# Which side chains suit a nanobody on TonB?

What does the binder cover? It sits on a mixed surface of the target, the energy transducer TonB from Chinitophagaceae (the sequence may be one domain of it). One part is helical, with greasy side chains set among charged ones. Beside it lie a short stretch of strand and a loop. TonB proteins are best known for passing energy from the inner membrane to transporters in the outer membrane of bacteria.

The binder is a nanobody, a single antibody domain that reaches its target mainly through three loops, CDR1, CDR2 and CDR3.

Target sequence: MKKIFTLFLISCSSVLMAQQKDSIVKVPVSQLDSSVLTKVEVEASFPGGENAWNEYIRIAIEKNIKKIMRNKPSVGTCEVQFIVDRDGTITNVEALTLKNSTLAEIFTDAIKKGPRWKPATIDGKPVKAWRRQKVTFRAPD

Starting nanobody sequence: QVQLQESGGGLVQAGGSLRLSCAASGSTFNIIQAGWYRQAPGKQREFVAISLFFYTKYAGSVKGRFTISRDNAKNTVYLQMNSLEPEDTAVYYCNVYQVSNEYWGQGTQVTVSA

Predicted complex (target, then binder):
Amino acid sequence: MKKIFTLFLISCSSVLMAQQKDSIVKVPVSQLDSSVLTKVEVEASFPGGENAWNEYIRIAIEKNIKKIMRNKPSVGTCEVQFIVDRDGTITNVEALTLKNSTLAEIFTDAIKKGPRWKPATIDGKPVKAWRRQKVTFRAPD
Amino acid sequence: QVQLQESGGGLVQAGGSLRLSCAASGSTFNIIQAGWYRQAPGKQREFVAISLFFYTKYAGSVKGRFTISRDNAKNTVYLQMNSLEPEDTAVYYCNVYQVSNEYWGQGTQVTVSA
Repeated sequence: MKKIFTLFLISCSSVLMAQQKDSIVKVPVSQLDSSVLTKVEVEASFPGGENAWNEYIRIAIEKNIKKIMRNKPSVGTCEVQFIVDRDGTITNVEALTLKNSTLAEIFTDAIKKGPRWKPATIDGKPVKAWRRQKVTFRAPD
Repeated sequence: QVQLQESGGGLVQAGGSLRLSCAASGSTFNIIQAGWYRQAPGKQREFVAISLFFYTKYAGSVKGRFTISRDNAKNTVYLQMNSLEPEDTAVYYCNVYQVSNEYWGQGTQVTVSA
């Protein structure tokens, strides 16, 4: 049995796992629709890829740089998490670091107001999954 | 992935000037911040200058003599170095951040003779 790492079991029988590849318990579509995954085969991505993401965030930061710098510079790495739904919509945007900073406010707001993402996939099918992104400010040493 | 190439180093007499360039390739020039660092033989790498859009900061030893700038159309970051002193002799490295990824150049030698 070479791969049963991310499948849900409908009935609680781990022993049933010992079974056929056809014995792999599949998650019903409706149950999969309600789950928010943390591990996927292909991660959700910003439309246009990494370059488009970098430009989008650079513009958002540049527009707000005076505000960011006025309230004591936010220094370090601001990491955020959010959910990308199967249709690419974004929900549950939350800063994990530098909470309550102006940088975190600007970064989370940019994600909330941004375009839909390309959803994560498993076996080529869209799934609802968590995503993380970060922005780093390096103050002079 | 971004690659950085420094140029403009060389030998100059004390009191002279040099302009270092750091050209970015392999990606759109979407940097949030850029900086210059230097390392003299046998010493730790030290901060020289940083640019965060229109905000700049300099090490005390170079303030008033060095100016960081950038030209987005050319994907290039500059360090104008004036009134050079022998103590400025070092390998100079550029450094950039795009959103979260950090990149370093290979370095360019600056030698200031008395």

Residues are numbered sequentially along each chain, not by an antibody scheme. Every structure and outcome here is computed; none is measured.

On the target, Ile57, Ile61, Ile65 and Met69 supply helical grease, while Glu50, Glu55, Arg58 and Lys66 add charge. Lys134 to Thr136 form the strand part, and Phe137 to Asp141 the loop. Each variant below is built on the best design so far, and replaces it only if it comes out ahead.

## I50F with Q98N

Problem: Binder Ile50 is in CDR2 and Gln98 in CDR3. What happens when the first becomes an aromatic Phe and the second a shorter Asn?

Solution: The variant is predicted to bind about as well as the best design so far, which stays in place. Ile50 packs on target Pro140, and so does Phe50. Gln98 only grazes Asn54, as does Asn98. The binder's Gln33 side chain adds a hydrogen bond to the backbone of Thr136. Pro140 probably accepts either kind of greasy side chain.

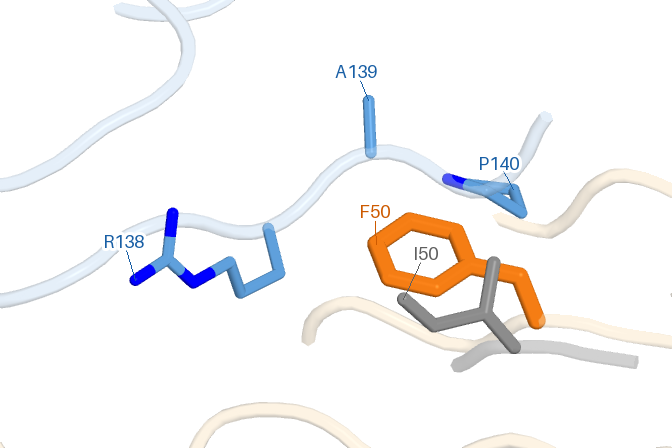
Close-up of I50F near target Arg138, Ala139 and Pro140, with the old side chain gray, the new one orange and the target blue. Dashes in these pictures mark polar contacts in a single prediction; some don't hold up in repeat predictions, and the text doesn't count them.

## N30D with I50V

Problem: Asn30 lies in CDR1. Can it take a negative charge while Ile50 in CDR2 is trimmed to Val?

Solution: In the prediction this pair is roughly level with the best design so far, so nothing is carried forward. Asn30 packs on target Asn54 and Glu55, and its side chain hydrogen-bonds to the backbone of Asn51. Asp30 gives up that bond but forms a salt bridge with Arg58. The two may offset each other. Val50 still packs on Pro140.

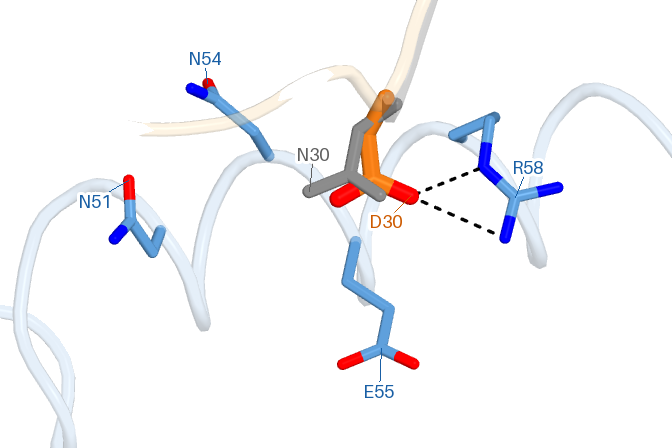
Close-up of N30D near target Asn51, Asn54, Glu55 and Arg58.

## T28V with Y97L

Problem: Thr28 is in CDR1 and Tyr97 in CDR3. Does the interface need the Tyr, or will a greasy Leu do, with Val at 28?

Solution: Again there is little to separate the two in silico, and the best design so far is kept. Tyr97 packs on target Thr136 and Arg138 and hydrogen-bonds to Arg138. Leu97 loses that bond but adds packing on Phe137, which may make up for it. Thr28 merely brushes Asn51, and Val28 has no lasting contact.

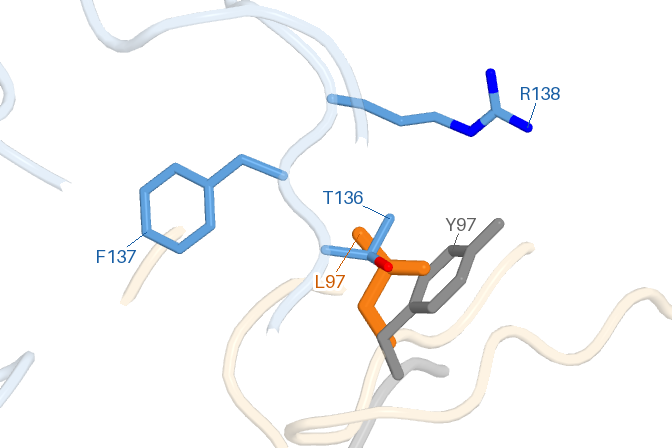
Close-up of Y97L near target Thr136, Phe137 and Arg138.

## Y55F with S100R

Problem: What if Tyr55 in CDR2 loses its hydroxyl and small Ser100 in CDR3 becomes a long, positive Arg?

Solution: The variant underperforms in silico, and both swaps are dropped. Yet its contacts look richer. Ser100 packs on target Lys134; Arg100 does too, and adds a salt bridge with Glu50 and a hydrogen bond to Gln133. Phe55 keeps Ile65 and Met69 and gains Lys66, while binder Tyr37 hydrogen-bonds to Arg138. The contacts don't explain the loss, though placing Arg100 against the like-charged Lys134 may carry a cost.

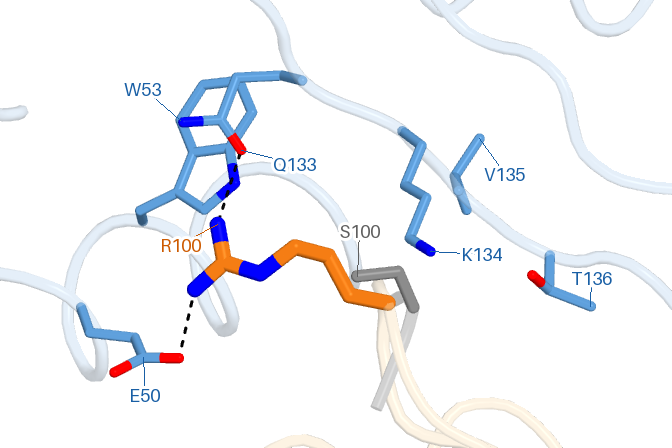
Close-up of S100R near target Glu50, Trp53, Gln133, Lys134, Val135 and Thr136.

## I50V, L52F and S100R

Problem: Leu52 sits in CDR2. Can it grow into Phe, with Val at 50 and Arg at 100?

Solution: This variant falls far behind in the prediction, and the best design so far stands. The model no longer places the binder reliably, so no new contacts can be read. Before the swaps, Leu52 packs on target Ile65, Met69 and Phe137, Ile50 on Pro140 and Ser100 on Lys134. The bulkier Phe52 may not fit its greasy site, but the three swaps are not separated.

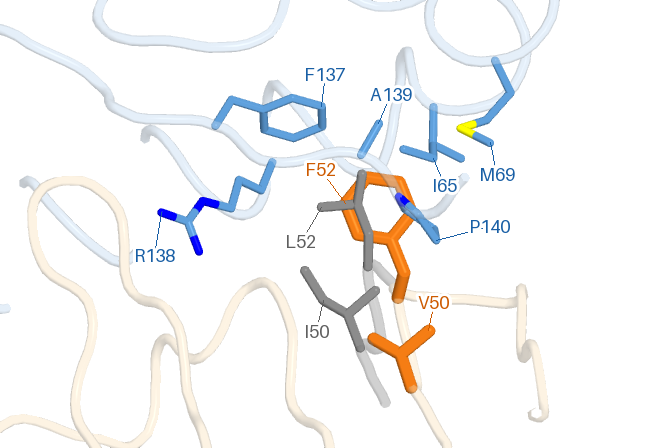
Close-up of L52F and I50V near target Ile65, Met69, Phe137, Arg138, Ala139 and Pro140.

## T28D, L52K and Q98P

Problem: How does the binder fare with a positive Lys at 52 in CDR2, an Asp at 28 in CDR1 and a Pro at 98 in CDR3?

Solution: A large predicted loss follows, and none of the three swaps is kept. The binding arrangement becomes uncertain. Leu52 is the main contact at stake, packing on target Ile65, Met69 and Phe137, whereas Thr28 and Gln98 only skim Asn51 and Asn54. A charged Lys probably suits that greasy site poorly, though the other swaps could also contribute.

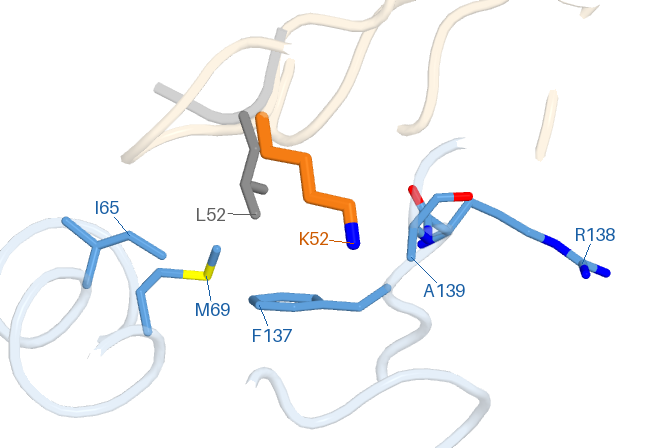
Close-up of L52K, laid onto the earlier design's pose, near target Ile65, Met69, Phe137, Arg138 and Ala139.

## T28S, F53Y and V99F

Problem: Phe53 is in CDR2 and Val99 in CDR3. Can Phe53 gain a hydroxyl and Val99 a whole ring, while Thr28 shrinks to Ser?

Solution: The combination is predicted to weaken binding greatly, so the earlier residues remain. No dependable interface is left to inspect. Phe53 had packed on target Arg58, Ile61, Glu62 and Ile65. Val99 had packed on Asn54, Ile57 and Val135, with a backbone-to-backbone hydrogen bond to Thr136. The added bulk at 99 is a plausible cause, but not an isolated one.

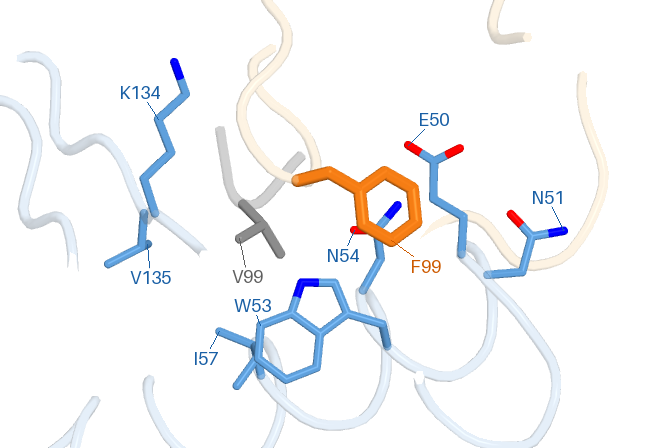
Close-up of V99F, laid onto the earlier design's pose, near target Glu50, Asn51, Trp53, Asn54, Ile57, Lys134 and Val135.

## Y97E with V99L

Problem: Would a negative Glu at 97 pair with a positive target residue nearby, while Val99, also in CDR3, grows by one carbon into Leu?

Solution: Far from helping, the pair comes out well behind in the prediction, and the best design so far is unchanged. Tyr97 had packed on target Thr136 and packed on and hydrogen-bonded to Arg138, so a Glu there looks reasonable on charge alone. The modelled placement is too unsure to show whether they meet. The larger Leu99 may crowd the site by Asn54, Ile57 and Val135, but either swap could be responsible.

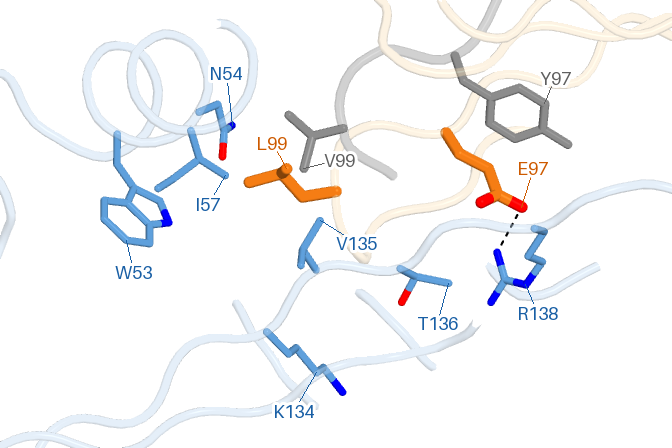
Close-up of V99L and Y97E near target Trp53, Asn54, Ile57, Lys134, Val135, Thr136 and Arg138.

## S27T, I32A and F53L

Problem: What does the interface lose if Ile32 in CDR1 shrinks to Ala and Phe53 in CDR2 to Leu, with Thr replacing Ser27 in CDR1?

Solution: A great deal, by the prediction: the variant trails by a wide margin and is discarded. The model cannot settle on how it binds. Ile32 packs on target Arg58 and Phe137, and Phe53 on Arg58, Ile61, Glu62 and Ile65. Smaller side chains at both places probably bury less grease. Ser27 only grazes Asn51.

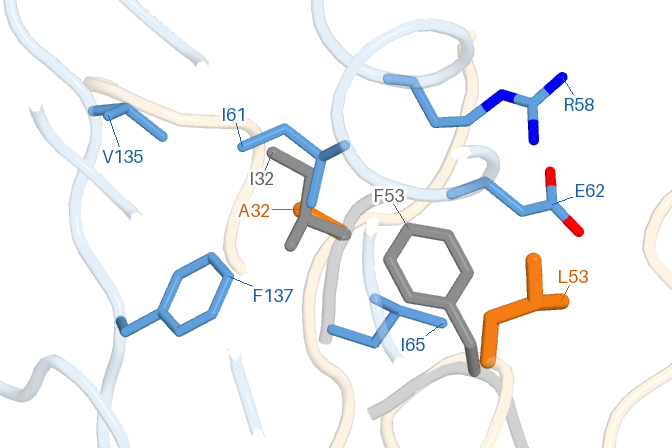
Close-up of F53L and I32A, laid onto the earlier design's pose, near target Arg58, Ile61, Glu62, Ile65, Val135 and Phe137.

## S27L with V99Y

Problem: If Val99 in CDR3 becomes a large Tyr, and Ser27 in CDR1 a greasy Leu, does the interface hold?

Solution: It does not hold in the model, where binding is predicted to weaken severely; the best design so far stays. The new contacts cannot be trusted. Val99 is the residue with more to lose, through its packing on target Asn54, Ile57 and Val135 and its backbone bond to Thr136. Tyr99 is probably too big there, though Leu27 changes alongside it.

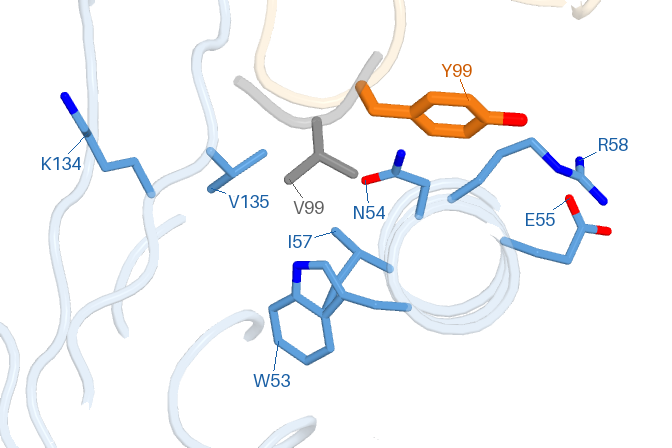
Close-up of V99Y near target Trp53, Asn54, Glu55, Ile57, Arg58, Lys134 and Val135.

## N30Q, I32W and V99F

Problem: Can two larger aromatics, Trp at 32 in CDR1 and Phe at 99 in CDR3, be accommodated together with a longer Gln at 30?

Solution: The variant lags far behind in silico, and all three swaps are abandoned. Again the binder has no firm predicted position. Asn30 had bonded to the backbone of target Asn51, Ile32 had packed on Arg58 and Phe137, and Val99 on Asn54, Ile57 and Val135. Too much bulk is the likeliest reading, without saying at which position.

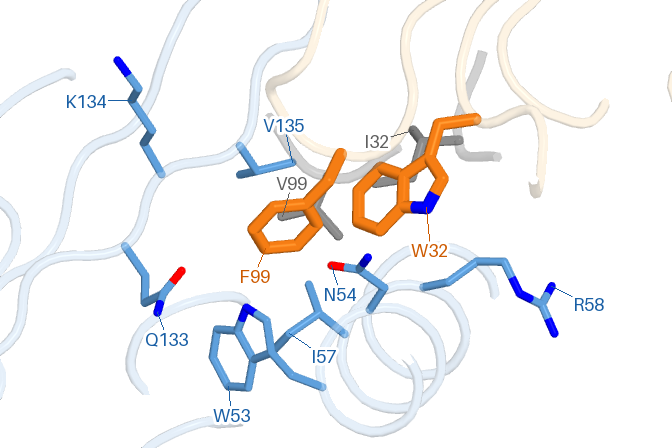
Close-up of V99F and I32W near target Trp53, Asn54, Ile57, Arg58, Gln133, Lys134 and Val135.

## L52I with Y97I

Problem: Leu52 in CDR2 becomes its isomer Ile, and Tyr97 in CDR3 also becomes Ile. Is grease of a different shape any use?

Solution: The variant comes out ahead in the prediction and becomes the best design so far. Ile52 keeps the packing of Leu52 on target Ile65, Met69 and Phe137. Ile97 still packs on Thr136 and Arg138, without Tyr97's hydrogen bond. Elsewhere, Ile32 reaches Ile61 and Lys57 forms a salt bridge with Asp141, while Asn30 no longer packs on Glu55. The new salt bridge may help; the share of each swap is unknown.

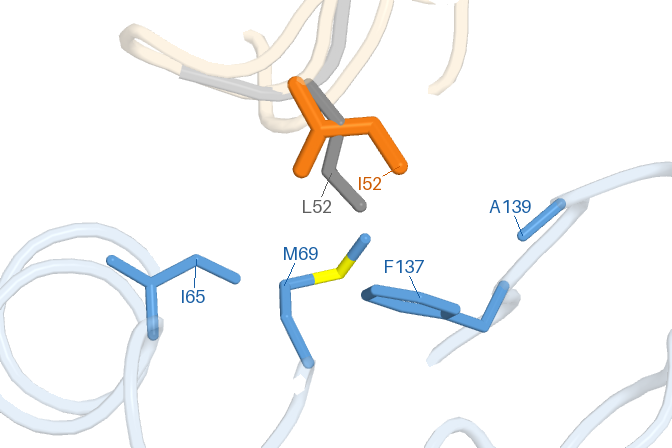
Close-up of L52I near target Ile65, Met69, Phe137 and Ala139.

## F29S, N30G and A34M

Problem: All three positions are in CDR1. What comes of a small polar Ser at 29, a bare Gly at 30 and a longer Met at 34?

Solution: A predicted gain, and all three swaps are carried forward. Phe29 makes no lasting contact, whereas Ser29 packs on target Asn51. Asn30 had packed on Asn54 and bonded to the backbone of Asn51; Gly30 only skims Asn54, Glu55 and Arg58. Residue 34 has no steady contact either way. These contacts don't clearly account for the gain, which may come partly from within the binder.

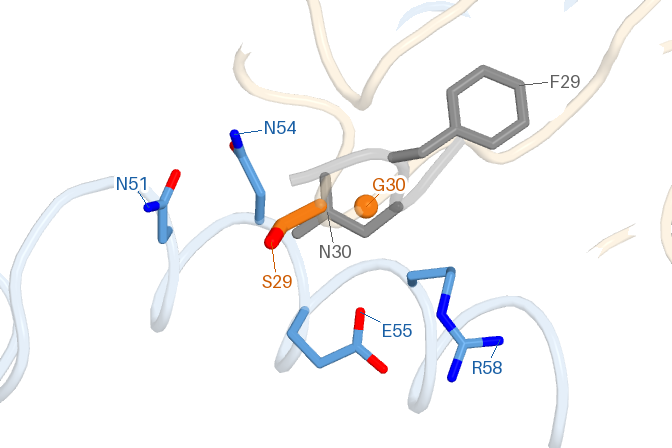
Close-up of N30G and F29S near target Asn51, Asn54, Glu55 and Arg58.

## I32P with Y55K

Problem: How do Pro at 32 in CDR1 and a charged Lys at 55 in CDR2 compare with the Ile and Tyr they replace?

Solution: Very poorly: the variant is predicted to bind much more weakly, and is not kept. Ile32 had packed on target Arg58, Ile61 and Phe137, but Pro32 just grazes Arg58. Tyr55 had packed on Ile65, Lys66 and Met69, and Lys55 keeps only Met69. The backbone hydrogen bond from Ser100 to Thr136 also goes. Lost greasy contact is a likely cause, shared between the swaps.

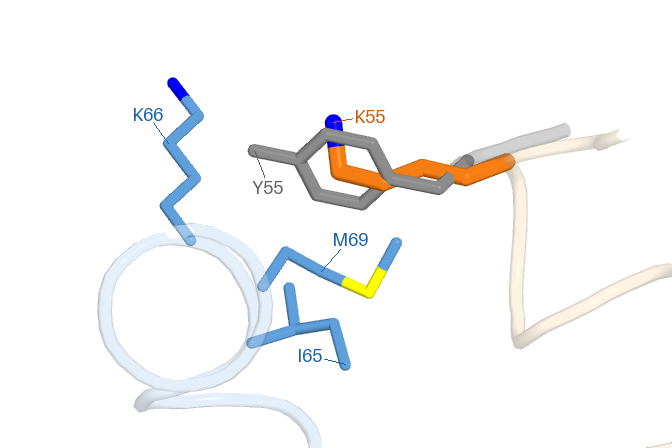
Close-up of Y55K near target Ile65, Lys66 and Met69.

## G30E with N95V

Problem: Gly30 in CDR1 gains a negative side chain, and Asn95 in CDR3 becomes a greasy Val. Does the extra reach pay?

Solution: Not in the prediction, where this variant is behind, so Gly30 and Asn95 stay. Glu30 does pack on target Asn54 and Glu55, more firmly than Gly30, but it brings like charge close to Glu55, which probably costs something. Ser29 loses its packing on Asn51. Asn95 had only brushed Arg138, and Val95 has no steady contact.

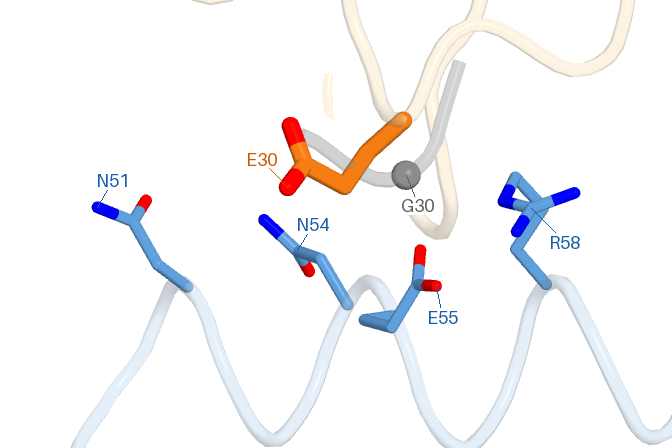
Close-up of G30E near target Asn51, Asn54, Glu55 and Arg58.

## G30W with F53T

Problem: What if the bulk moves, with a large Trp at 30 in CDR1 and a small, polar Thr at 53 in CDR2?

Solution: The exchange leads to a large predicted loss, and the best design so far survives. Trp30 gains packing on target Asn51, Asn54 and Glu55. Phe53, however, had packed on Arg58, Ile61, Glu62 and Ile65, and Thr53 keeps only Glu62. Ile52 also loses Met69. The missing grease at 53 probably outweighs what Trp30 adds, although the two are not tested apart.

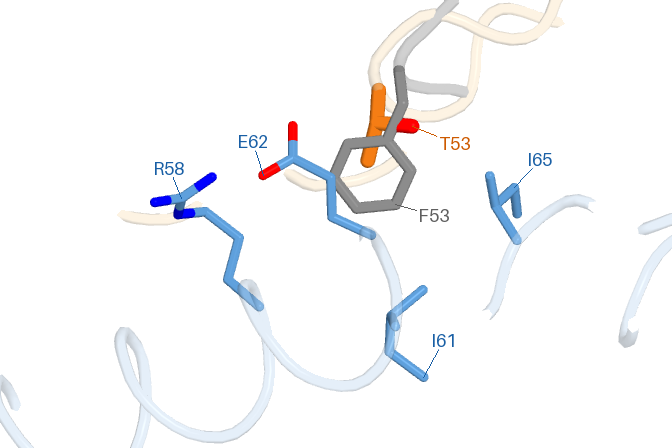
Close-up of F53T near target Arg58, Ile61, Glu62 and Ile65.

## Q33D with I97Q

Problem: Gln33 in CDR1 becomes a negative Asp, and Ile97 in CDR3 a polar Gln. Do these suit the target's loop?

Solution: Yes, by the model: the variant outperforms the best design so far and takes its place. Gln33 had packed on target Arg138 and bonded to its backbone; Asp33 forms a salt bridge with it. Gln97 packs on Thr136 and Arg138, as Ile97 did. Asn95 now hydrogen-bonds to Arg138, while Ile52 trades Ile65 and Met69 for Ala139. The pairing of opposite charges is a likely contributor.

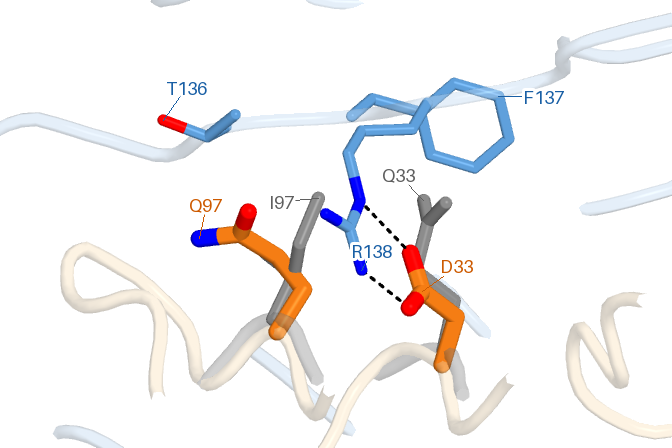
Close-up of I97Q and Q33D near target Thr136, Phe137 and Arg138.

## The overall best design

Which design finishes on top? It is this last one, carrying F29S, N30G, Q33D, A34M, L52I and Y97Q, and it is predicted to bind far better than the starting nanobody.

Final nanobody sequence: QVQLQESGGGLVQAGGSLRLSCAASGSTSGIIDMGWYRQAPGKQREFVAISIFFYTKYAGSVKGRFTISRDNAKNTVYLQMNSLEPEDTAVYYCNVQQVSNEYWGQGTQVTVSA

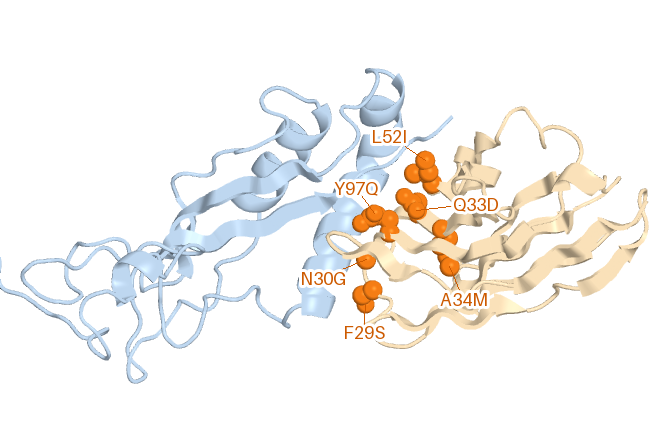
The whole final complex, with the target pale blue, the binder pale orange and the side chains that differ from the start shown as orange spheres.

## What this target wants from a binder

Which positions carry the interface? The predictions favor a greasy core. Phe53 covers target Arg58, Ile61, Glu62 and Ile65, and every variant that replaces it, with Tyr, Leu or Thr, falls far behind. Ile32 and Val99 show the same pattern: Ala, Trp and Pro fail at 32, and Phe, Leu and Tyr at 99. All of these came with other swaps, so the case is strong but not proven for any one position.

What suits the neighboring sites? At 52, the predictions favor a branched aliphatic side chain over Phe or Lys. Position 50, against Pro140, is more tolerant, since Phe and Val each appear in a variant that holds level. Position 97 accepts Tyr, Leu, Ile or Gln beside Thr136 and Arg138; Glu appears only in a failed pair.

Where does charge help? An acid at 33 facing Arg138 is part of a winning pair. In the final model, Glu102 also forms a salt bridge with Arg138.

What is best avoided? Adding Glu at 30, near Glu55, or Arg at 100, near Lys134, appears only in variants that lose ground. Small Gly30 belongs to a winning set, while Trp30 gains contacts in a losing one. More contacts, then, do not guarantee a better prediction: the safer course is to protect the greasy core first, and add charge where an opposite charge is waiting.